# Nanobody substitutions against a Methanohalobium OB-fold protein

The target is a nucleic acid binding OB-fold protein (tRNA/helicase-type) from Methanohalobium, or possibly one domain of it.

Target sequence: MAFSLALISYSLFSIDDESGYVVGNVTAVNEKGDKFAVTIEDAEGYYEDEIGNQAGFGVENFTIVETEIVMGKKLKVTYTEIDGKVSAIRIEKYGN

Starting nanobody, numbered sequentially along the chain: EVQLVESGGGLVQAGGSLRLSCVASGIIVSESNMAWYRQPPGNERDWVATIVKSITVYADSVKGRFTVSRDNAKNTLYLQMNSLEPEDTATYYCWDIDNKIWGQGTLVTVSS

The predicted pose of the binder on its target:
Amino acid sequence: MAFSLALISYSLFSIDDESGYVVGNVTAVNEKGDKFAVTIEDAEGYYEDEIGNQAGFGVENFTIVETEIVMGKKLKVTYTEIDGKVSAIRIEKYGN
Amino acid sequence: EVQLVESGGGLVQAGGSLRLSCVASGIIVSESNMAWYRQPPGNERDWVATIVKSITVYADSVKGRFTVSRDNAKNTLYLQMNSLEPEDTATYYCWDIDNKIWGQGTLVTVSS
């Protein structure tokens, strides 16, 4: 019987990056405007293996909103996880 | 009334270090959401770092070189700046996110 619990590579979950960024086009904004999603085109950190998938973010009182969050706009979203939620820290227009 | 006073700026050679302080009154720094910004000469204010709860997040341009910390006993927010580059030349401001209060700023000049 081999339970080799295999030295689970805690390196998969030992990422101490609580922050990162996502670049993508807005695909959803809730009615209140405090939650939105993008399709991931480029990412660093938590989402770096999620190209093509959706990333959702909360807009909080600490979020730096430098551009409008509207359907189809390409954004760069700097984020962190706070209390189990993914929250935007800075939202900027992607590119010049 | 909330007041933030930055200090610790000055002239430093590239590769050097400085520690900026933001002394607060009217809030408790260890319980506040706060940020550092900088304004390079002739440019707009640009975000440097945010501290929310125990989490710090940095702009890409400073990640690995700058560190934010708090000193509860002194009611002070710090910005430790290492490996300074001429592009770090700016007036640095602390920002109380919750009350929307800026400090007056402290000038950092990094010479090559």
């Amino acid at each position: 019987m081999a339970f080799s619990l295999a030295l689970i590579s805690y390196s998969l979950f030992s990422i101490d990056d609580e922050s990162g960024y996502v670049v993508g086009n807005v695909t959803a904004v809730n009615e209140k405007g405090d939650k939105f999603a993008v399709t991931i085109e480029d990412a660093e950190g938590y989402y770096e293996d999620e190209i093509g998938n959706q990333a959702g973010f909360g807009v909080e009182n600490f979020t730096i909103v430098e551009t409008e969050i509207v359907m189809g706009k390409k954004l760069k979203v700097t984020y962190t996880e706070i209390d189990g939620k993914v929250s935007a820290i800075r939202i900027e227009k992607y590119g010049n | 009334e909330v007041q933030l006073v930055e200090s610790g700026g000055g002239l430093v050679q590239a590769g050097g270090s400085l520690r900026l302080s933001c002394v607060a009154s009217g809030i408790i720094v260890s319980e506040s959401n706060m940020a550092w910004y900088r304004q390079p000469p002739g440019n707009e204010r640009d975000w440097v770092a945010t501290i929310v709860k125990s989490i710090t997040v940095y702009a890409d341009s400073v990640k690995g070189r700058f560190t934010v910390s708090r000193d509860n006993a002194k009611n002070t927010l710090y910005l430790q700046m290492n490996s300074l580059e001429p592009e770090d030349t700016a007036t640095y401001y602390c920002w109380d996110i919750d009350n929307k209060i800026w400090g007056q700023g402290t000038l950092v000049t990094v010479s090559s």

All structures here are computed, so every effect on binding is a prediction and not a measurement.

## 1. W95L + D98S

With W95L + D98S, both in CDR3, predicted affinity is higher than for the starting nanobody. Position 95 makes no lasting contact with the target as either residue. Binder D98 hydrogen bonds to target N61, and S98 bonds to the backbone of that same loop residue. The target is rich in acidic residues, so shedding a negative charge may help, although the two substitutions cannot be separated.

The surrounding interface also shifts. Binder N33 now rests against target F62, binder I97 reaches target I64, and framework Y37 hydrogen bonds to target E66. Binder W47 loses touch with target I64 and I89, and the salt bridge from binder D60 to target K76 disappears. This variant becomes the working design.

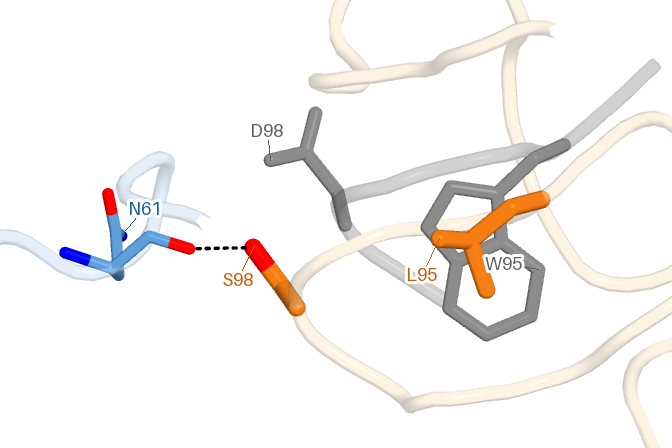
W95L + D98S with target N61, showing old side chains in gray, new ones in orange and target residues in blue. These views use one predicted model apiece and draw its polar contacts as dashes; only those that persist from model to model count as bonds in the text.

## 2. Y58L + S98T

Y58L + S98T leaves predicted affinity about the same. Position 58, in CDR2, has no steady partner on the target before or after. T98 retains a hydroxyl and keeps the hydrogen bond to the backbone of target N61, so its extra methyl group appears to be tolerated. The working design is unchanged.

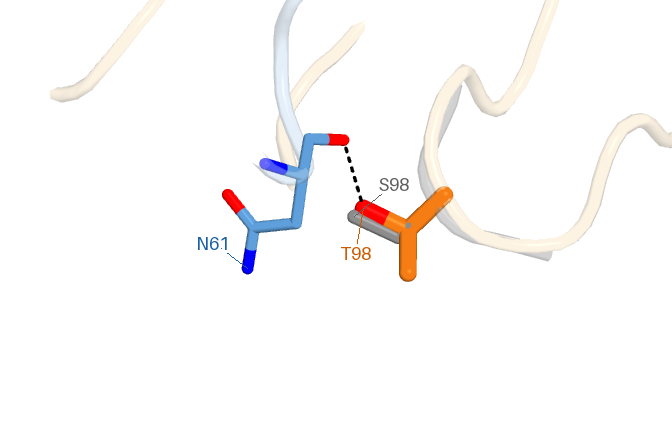
S98T beside target N61.

## 3. N33V + T50A

The nanobody with N33V + T50A is predicted to bind much more weakly. In the working design, N33 in CDR1 hydrogen bonds to target N61 and lies against F62, while T50 in CDR2 contacts target I89. Valine has no polar group to offer N61, and alanine has less reach toward I89. Either could matter, but the variant has no reliable modeled placement from which to read new contacts. Neither substitution is kept.

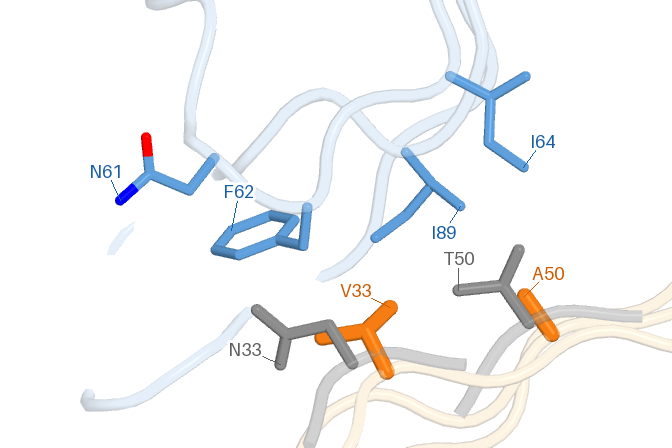
N33V + T50A with target N61, F62, I64 and I89.

## 4. T50W + V57D

For T50W + V57D, the predicted effect is strongly negative. Both CDR2 residues normally touch target I89, and V57 also lies against T80 on a target strand. The variant cannot be positioned with confidence, so the explanation is an inference: tryptophan may crowd a space that threonine fits, and aspartate would put a charge against a largely nonpolar patch. The working design stays.

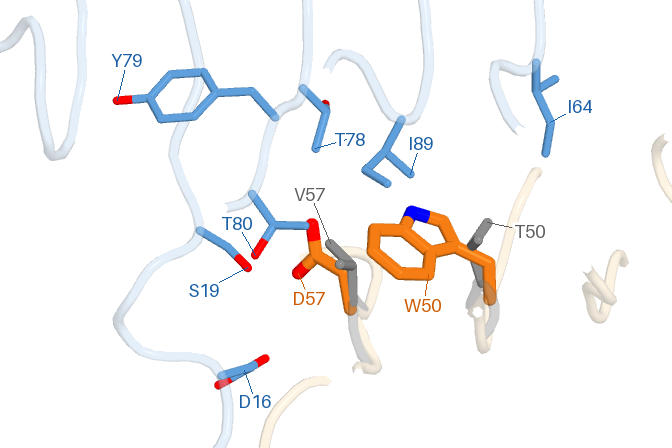
T50W + V57D laid onto the working design's pose, near target I64, T78, T80 and I89.

## 5. Y58F + I97R

Predicted affinity is far lower with Y58F + I97R, and the binding geometry becomes uncertain. Binder Y58 has no regular target contact and accepts leucine in variant 2. Binder I97, by contrast, sits against the hydrophobic side chains of target F62 and I64. A long, charged arginine seems poorly suited to that spot, even on an acidic target, making it the likelier cause. The pair is dropped.

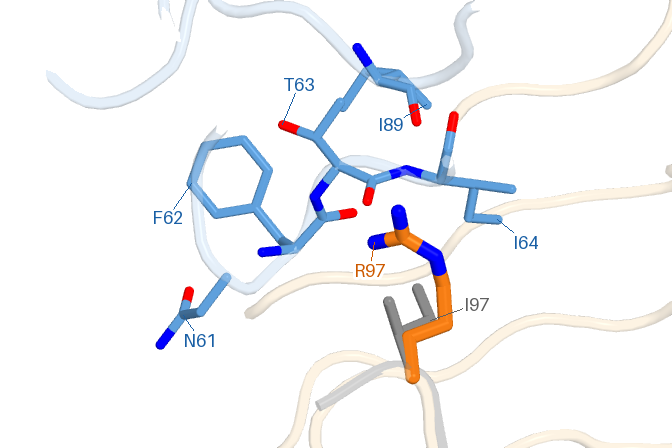
I97R overlaid on the working design's pose, with target F62, I64 and nearby residues.

## 6. I97F + S98G

The predicted effect of I97F + S98G is neutral. F97 covers target F62 and I64 as isoleucine does, while G98 gives up the hydrogen bond to target N61. Binder Y37 also loses its bond to target E66, but binder W47 regains target I64 and I89, and binder K53 meets target I82. The added packing may offset the lost polar contacts. The working design keeps I97 and S98.

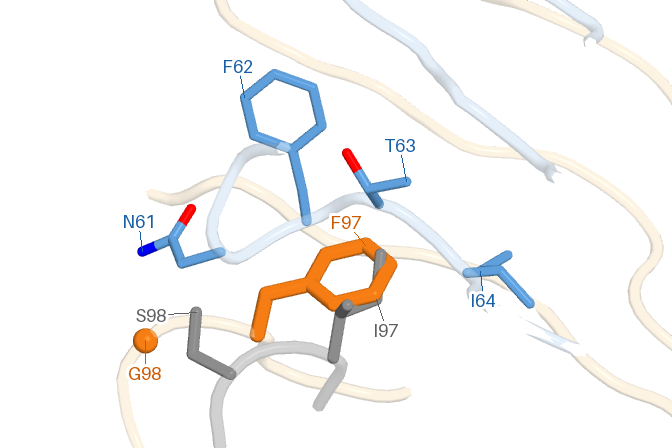
I97F + S98G against the target loop from N61 to I64.

## 7. N33V + A35S + K53I + Y58G

N33V + A35S + K53I + Y58G gives much lower predicted affinity, with no dependable model of the complex. Isoleucine cannot reproduce the salt bridge from binder K53, in CDR2, to target D83, and V33 cannot supply asparagine's hydrogen bond to target N61. Binder A35 only grazes target I64, and Y58 has no stable contact to lose. N33V also appears in variant 3, which makes it a suspect, but neither variant isolates it. None of these is carried forward.

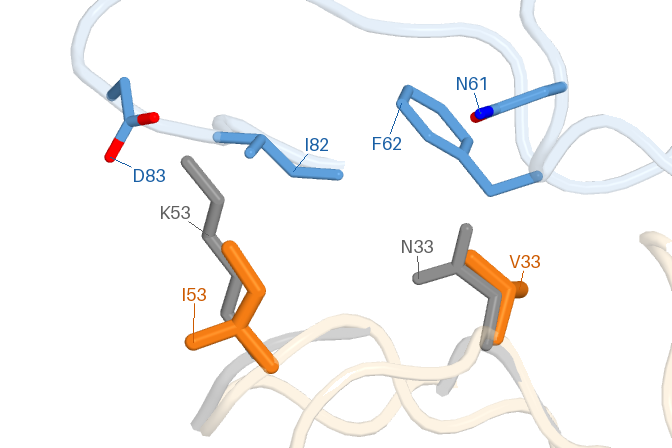
N33V and K53I placed on the working design's pose, with target N61, F62, I82 and D83.

## 8. A35G + Y58L

A35G + Y58L is predicted to bind about as tightly as the working design. Glycine at position 35 in CDR1 removes a marginal contact with target I64, and L58 again has no consistent partner. Neither the alanine methyl group nor the tyrosine ring appears essential. The working design remains as it is.

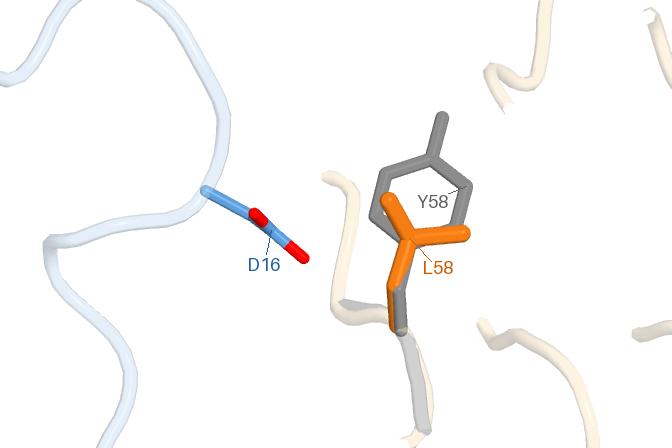
Y58L with target D16.

## 9. V57T + I97W

With V57T + I97W, predicted affinity is much lower. Threonine resembles valine in shape but brings a hydroxyl to the binder's contact with target T80 and I89. Tryptophan may be too large for the site at target F62 and I64, even though phenylalanine fits there in variant 6. The modeled arrangement is too uncertain to distinguish these possibilities, and both substitutions are set aside.

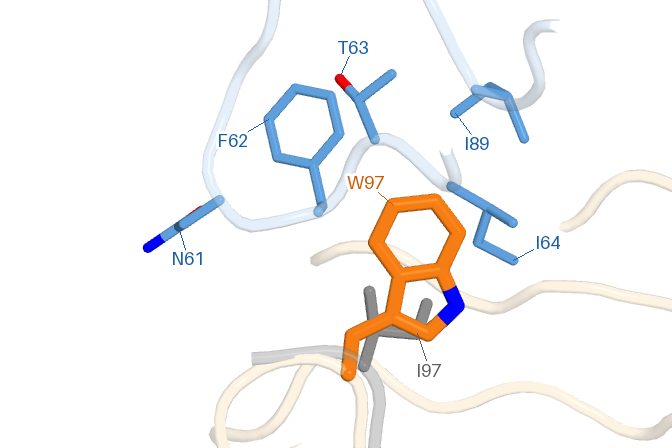
I97W superimposed on the working design's pose, near target F62, I64 and I89.

## 10. N33Y + I97F

The predicted effect of N33Y + I97F is strongly negative. Y33 still touches target F62 but lacks the hydrogen bond to N61, and F97 keeps the contacts with target F62 and I64. Binder S98 and Y37 lose their bonds to target N61 and E66, respectively, while binder W47 gains target I64 and I89, and binder K53 gains target I82.

Much of this pattern also appears in the neutral variant 6, which shares I97F. That points toward Y33, alone or together with F97, perhaps because two added rings crowd the loop around target F62. The working design is retained.

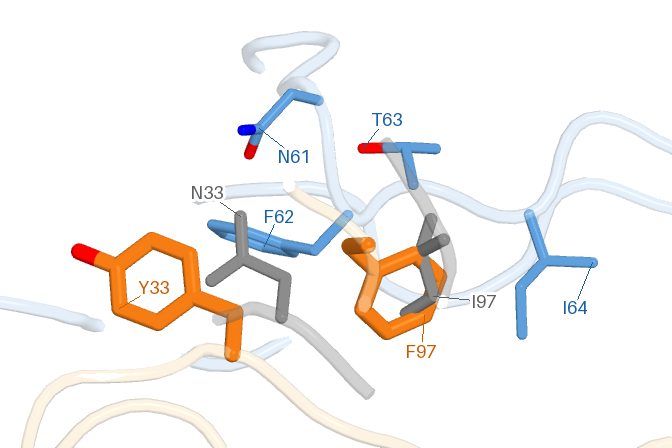
N33Y + I97F with target N61, F62, T63 and I64.

## 11. I55R + T56D + V57Y + S98Y

I55R + T56D + V57Y + S98Y is predicted to bind far more weakly. In the working design, binder I55 just brushes target T80 and E81, T56 has no steady contact, and V57 lies against target T80 and I89. Binder S98 bonds to the backbone of target N61. The tyrosines add considerable bulk at two places where small residues meet the target, and CDR2 acquires two charged side chains. With no trustworthy placement for the variant, no single cause can be assigned. All four are discarded.

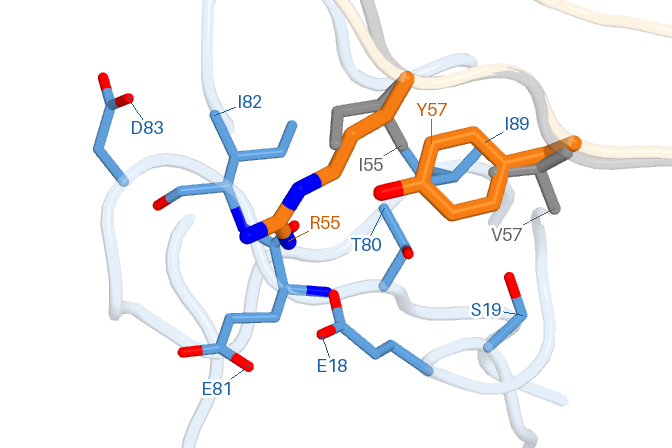
I55R and V57Y laid onto the working design's pose, near target T80, E81, I82 and I89.

## 12. N33S + K100N

Predicted affinity is higher with N33S + K100N. S33 stays against target F62 but does not hydrogen bond to N61. Binder S98 trades its own bond to N61 for simple packing, and binder V57 loses contact with target I89. Position 100, in CDR3, has no persistent target contact as either residue.

These contacts do not explain the gain. They do suggest that hydrogen bonds to target N61 are dispensable, so the outcomes with V33 and Y33 probably involve more than a missing bond. This variant becomes the working design.

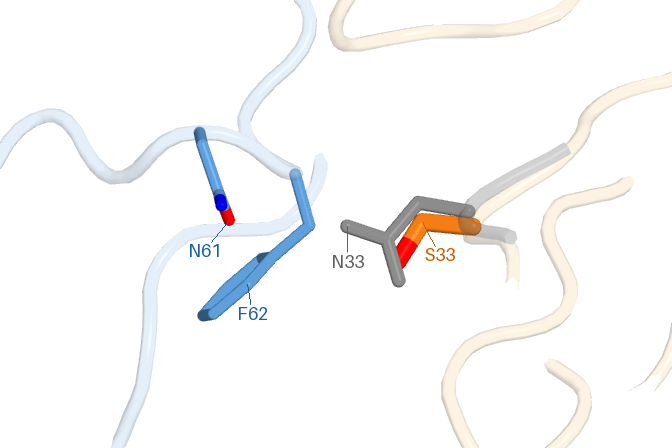
N33S next to target N61 and F62.

## 13. I28T + S33N + K53R + I55V

The variant I28T + S33N + K53R + I55V is predicted to bind more tightly. Restoring N33 brings back its hydrogen bond to target N61 while keeping contact with F62, and binder S98 again bonds to the N61 backbone. R53 preserves the packing and salt bridge that lysine makes with target D83. V55 touches both target T80 and I82, where I55 in the working design rests on I82 alone, so the shorter side chain may seat better on the strand. Position 28 in CDR1 makes no steady contact either way.

The credit cannot be divided among these substitutions. All four enter the working design, and N100 remains from variant 12.

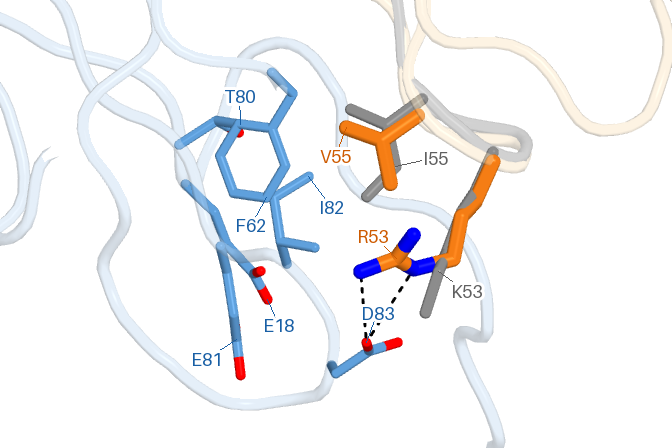
K53R and I55V with target T80, E81, I82 and D83.

## 14. S54D + I97V

S54D + I97V makes no clear difference to predicted affinity. Position 54 in CDR2 has no lasting target contact, which may be why a negative charge is tolerated there. V97 still reaches target F62 and I64, so this site appears to accept a somewhat smaller hydrophobic residue. The working design keeps S54 and I97.

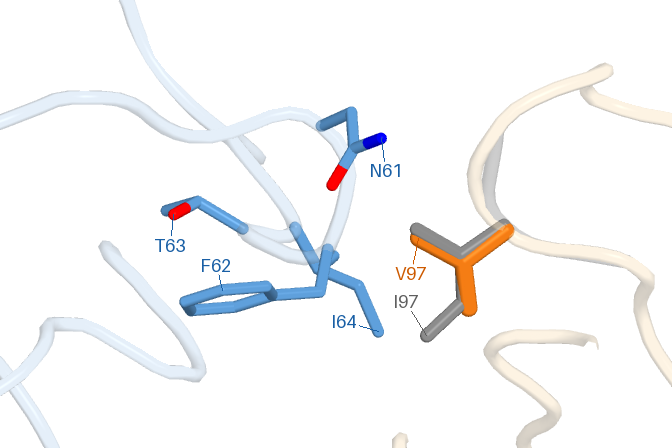
I97V with target F62, I64 and their neighbors.

## 15. V57L + S98L

With V57L + S98L, the predicted effect is negative. Binder V57 contacts target T80 and I89 in the current working design, and L57 does the same. L98 lies against target N61 but cannot make serine's side-chain hydrogen bond, and the bond from binder N33 to N61 is lost too. Variant 12 manages without these bonds, so the added bulk at 98 or 57 may be part of the cost. Neither leucine is adopted.

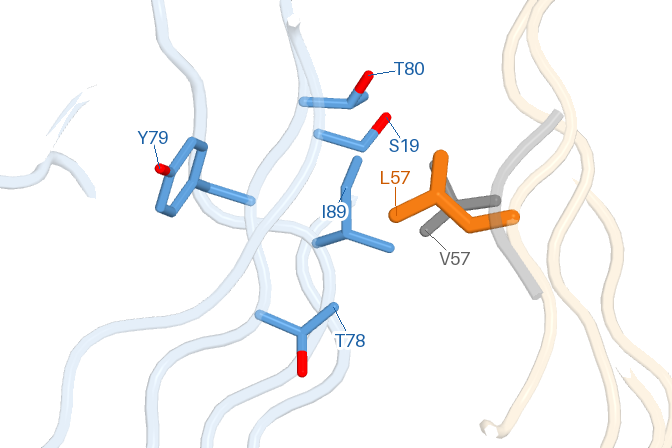
V57L near target S19, T78, T80 and I89.

## 16. T56W + S98Q

Predicted affinity is lower for T56W + S98Q. W56 makes only a glancing contact with target D16, where threonine has no steady partner, and neighboring binder V55 loses target I82. Q98 rests against target N61 without serine's backbone hydrogen bond, and binder N33 again loses its bond to N61. The resemblance to variant 15 suggests that a longer side chain at 98, polar or not, disturbs this part of the interface, though W56 may contribute. The working design stands.

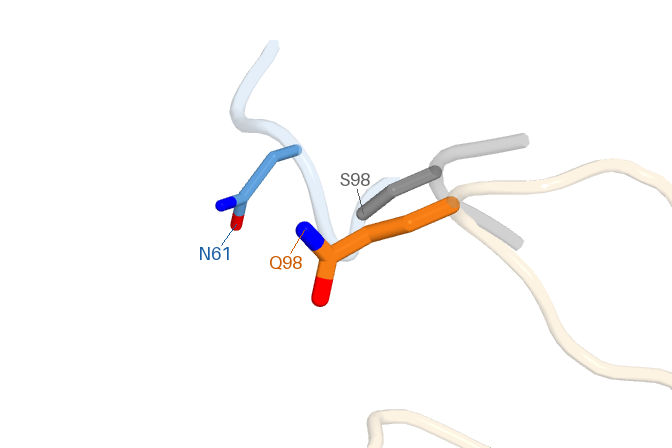
S98Q beside target N61.

## The final design

Variant 13 is the best design overall, and it is predicted to bind far more tightly than the starting nanobody, with a confidently modeled interface. It differs from the start by I28T + K53R + I55V + W95L + D98S + K100N.

Final sequence: EVQLVESGGGLVQAGGSLRLSCVASGITVSESNMAWYRQPPGNERDWVATIVRSVTVYADSVKGRFTVSRDNAKNTLYLQMNSLEPEDTATYYCLDISNNIWGQGTLVTVSS

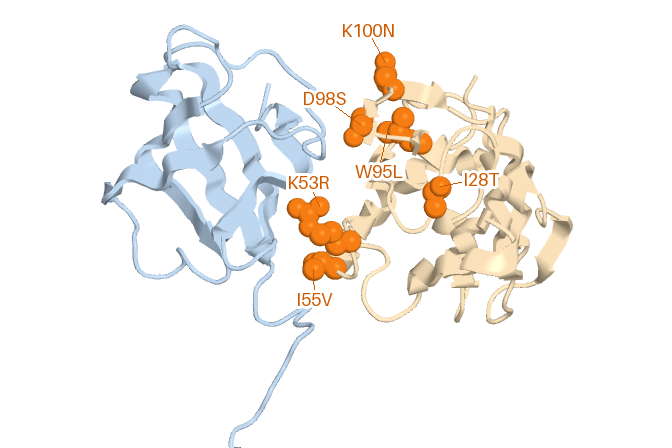
The final complex, with the target in pale blue, the binder in pale orange and side chains that differ from the start as orange spheres.

## What this target wants from a binder

At the target loop holding N61, F62 and I64, the predictions favor a moderately sized hydrophobic residue at binder position 97. Isoleucine, valine and phenylalanine are all accommodated, whereas variants with arginine or tryptophan have much lower predicted affinity. Position 33 suits a small polar residue, asparagine or serine, over valine or tyrosine. Position 98 does best when small: serine and threonine bond to the N61 backbone and glycine is tolerated, while leucine, glutamine and tyrosine appear only in variants predicted to bind more weakly.

Along the target strands, the favored CDR2 is compact and mostly nonpolar. Binder V52 meets target F62 and I82, V55 meets T80 and I82, V57 meets T80 and I89, and T50 meets I89. Every variant that alters T50 or V57 has lower predicted affinity, so both are best left in place. Position 53 is best kept positive, as arginine or lysine, to pair with target D83.

The framework contributes too, although these positions are untested. Binder Y37 contacts target I64 and hydrogen bonds to E66, D46 forms a salt bridge with target R90, and W47 lies against target T78 and R90. Binder D60 ends up close to the like-charged target E44, a possible liability.

Because substitutions always come in groups, each preference is an inference. Taken together, the predictions favor modest side chains that fit closely, and they argue against adding bulk at 33, 57 or 98 or placing charge against target F62, I64 and I89.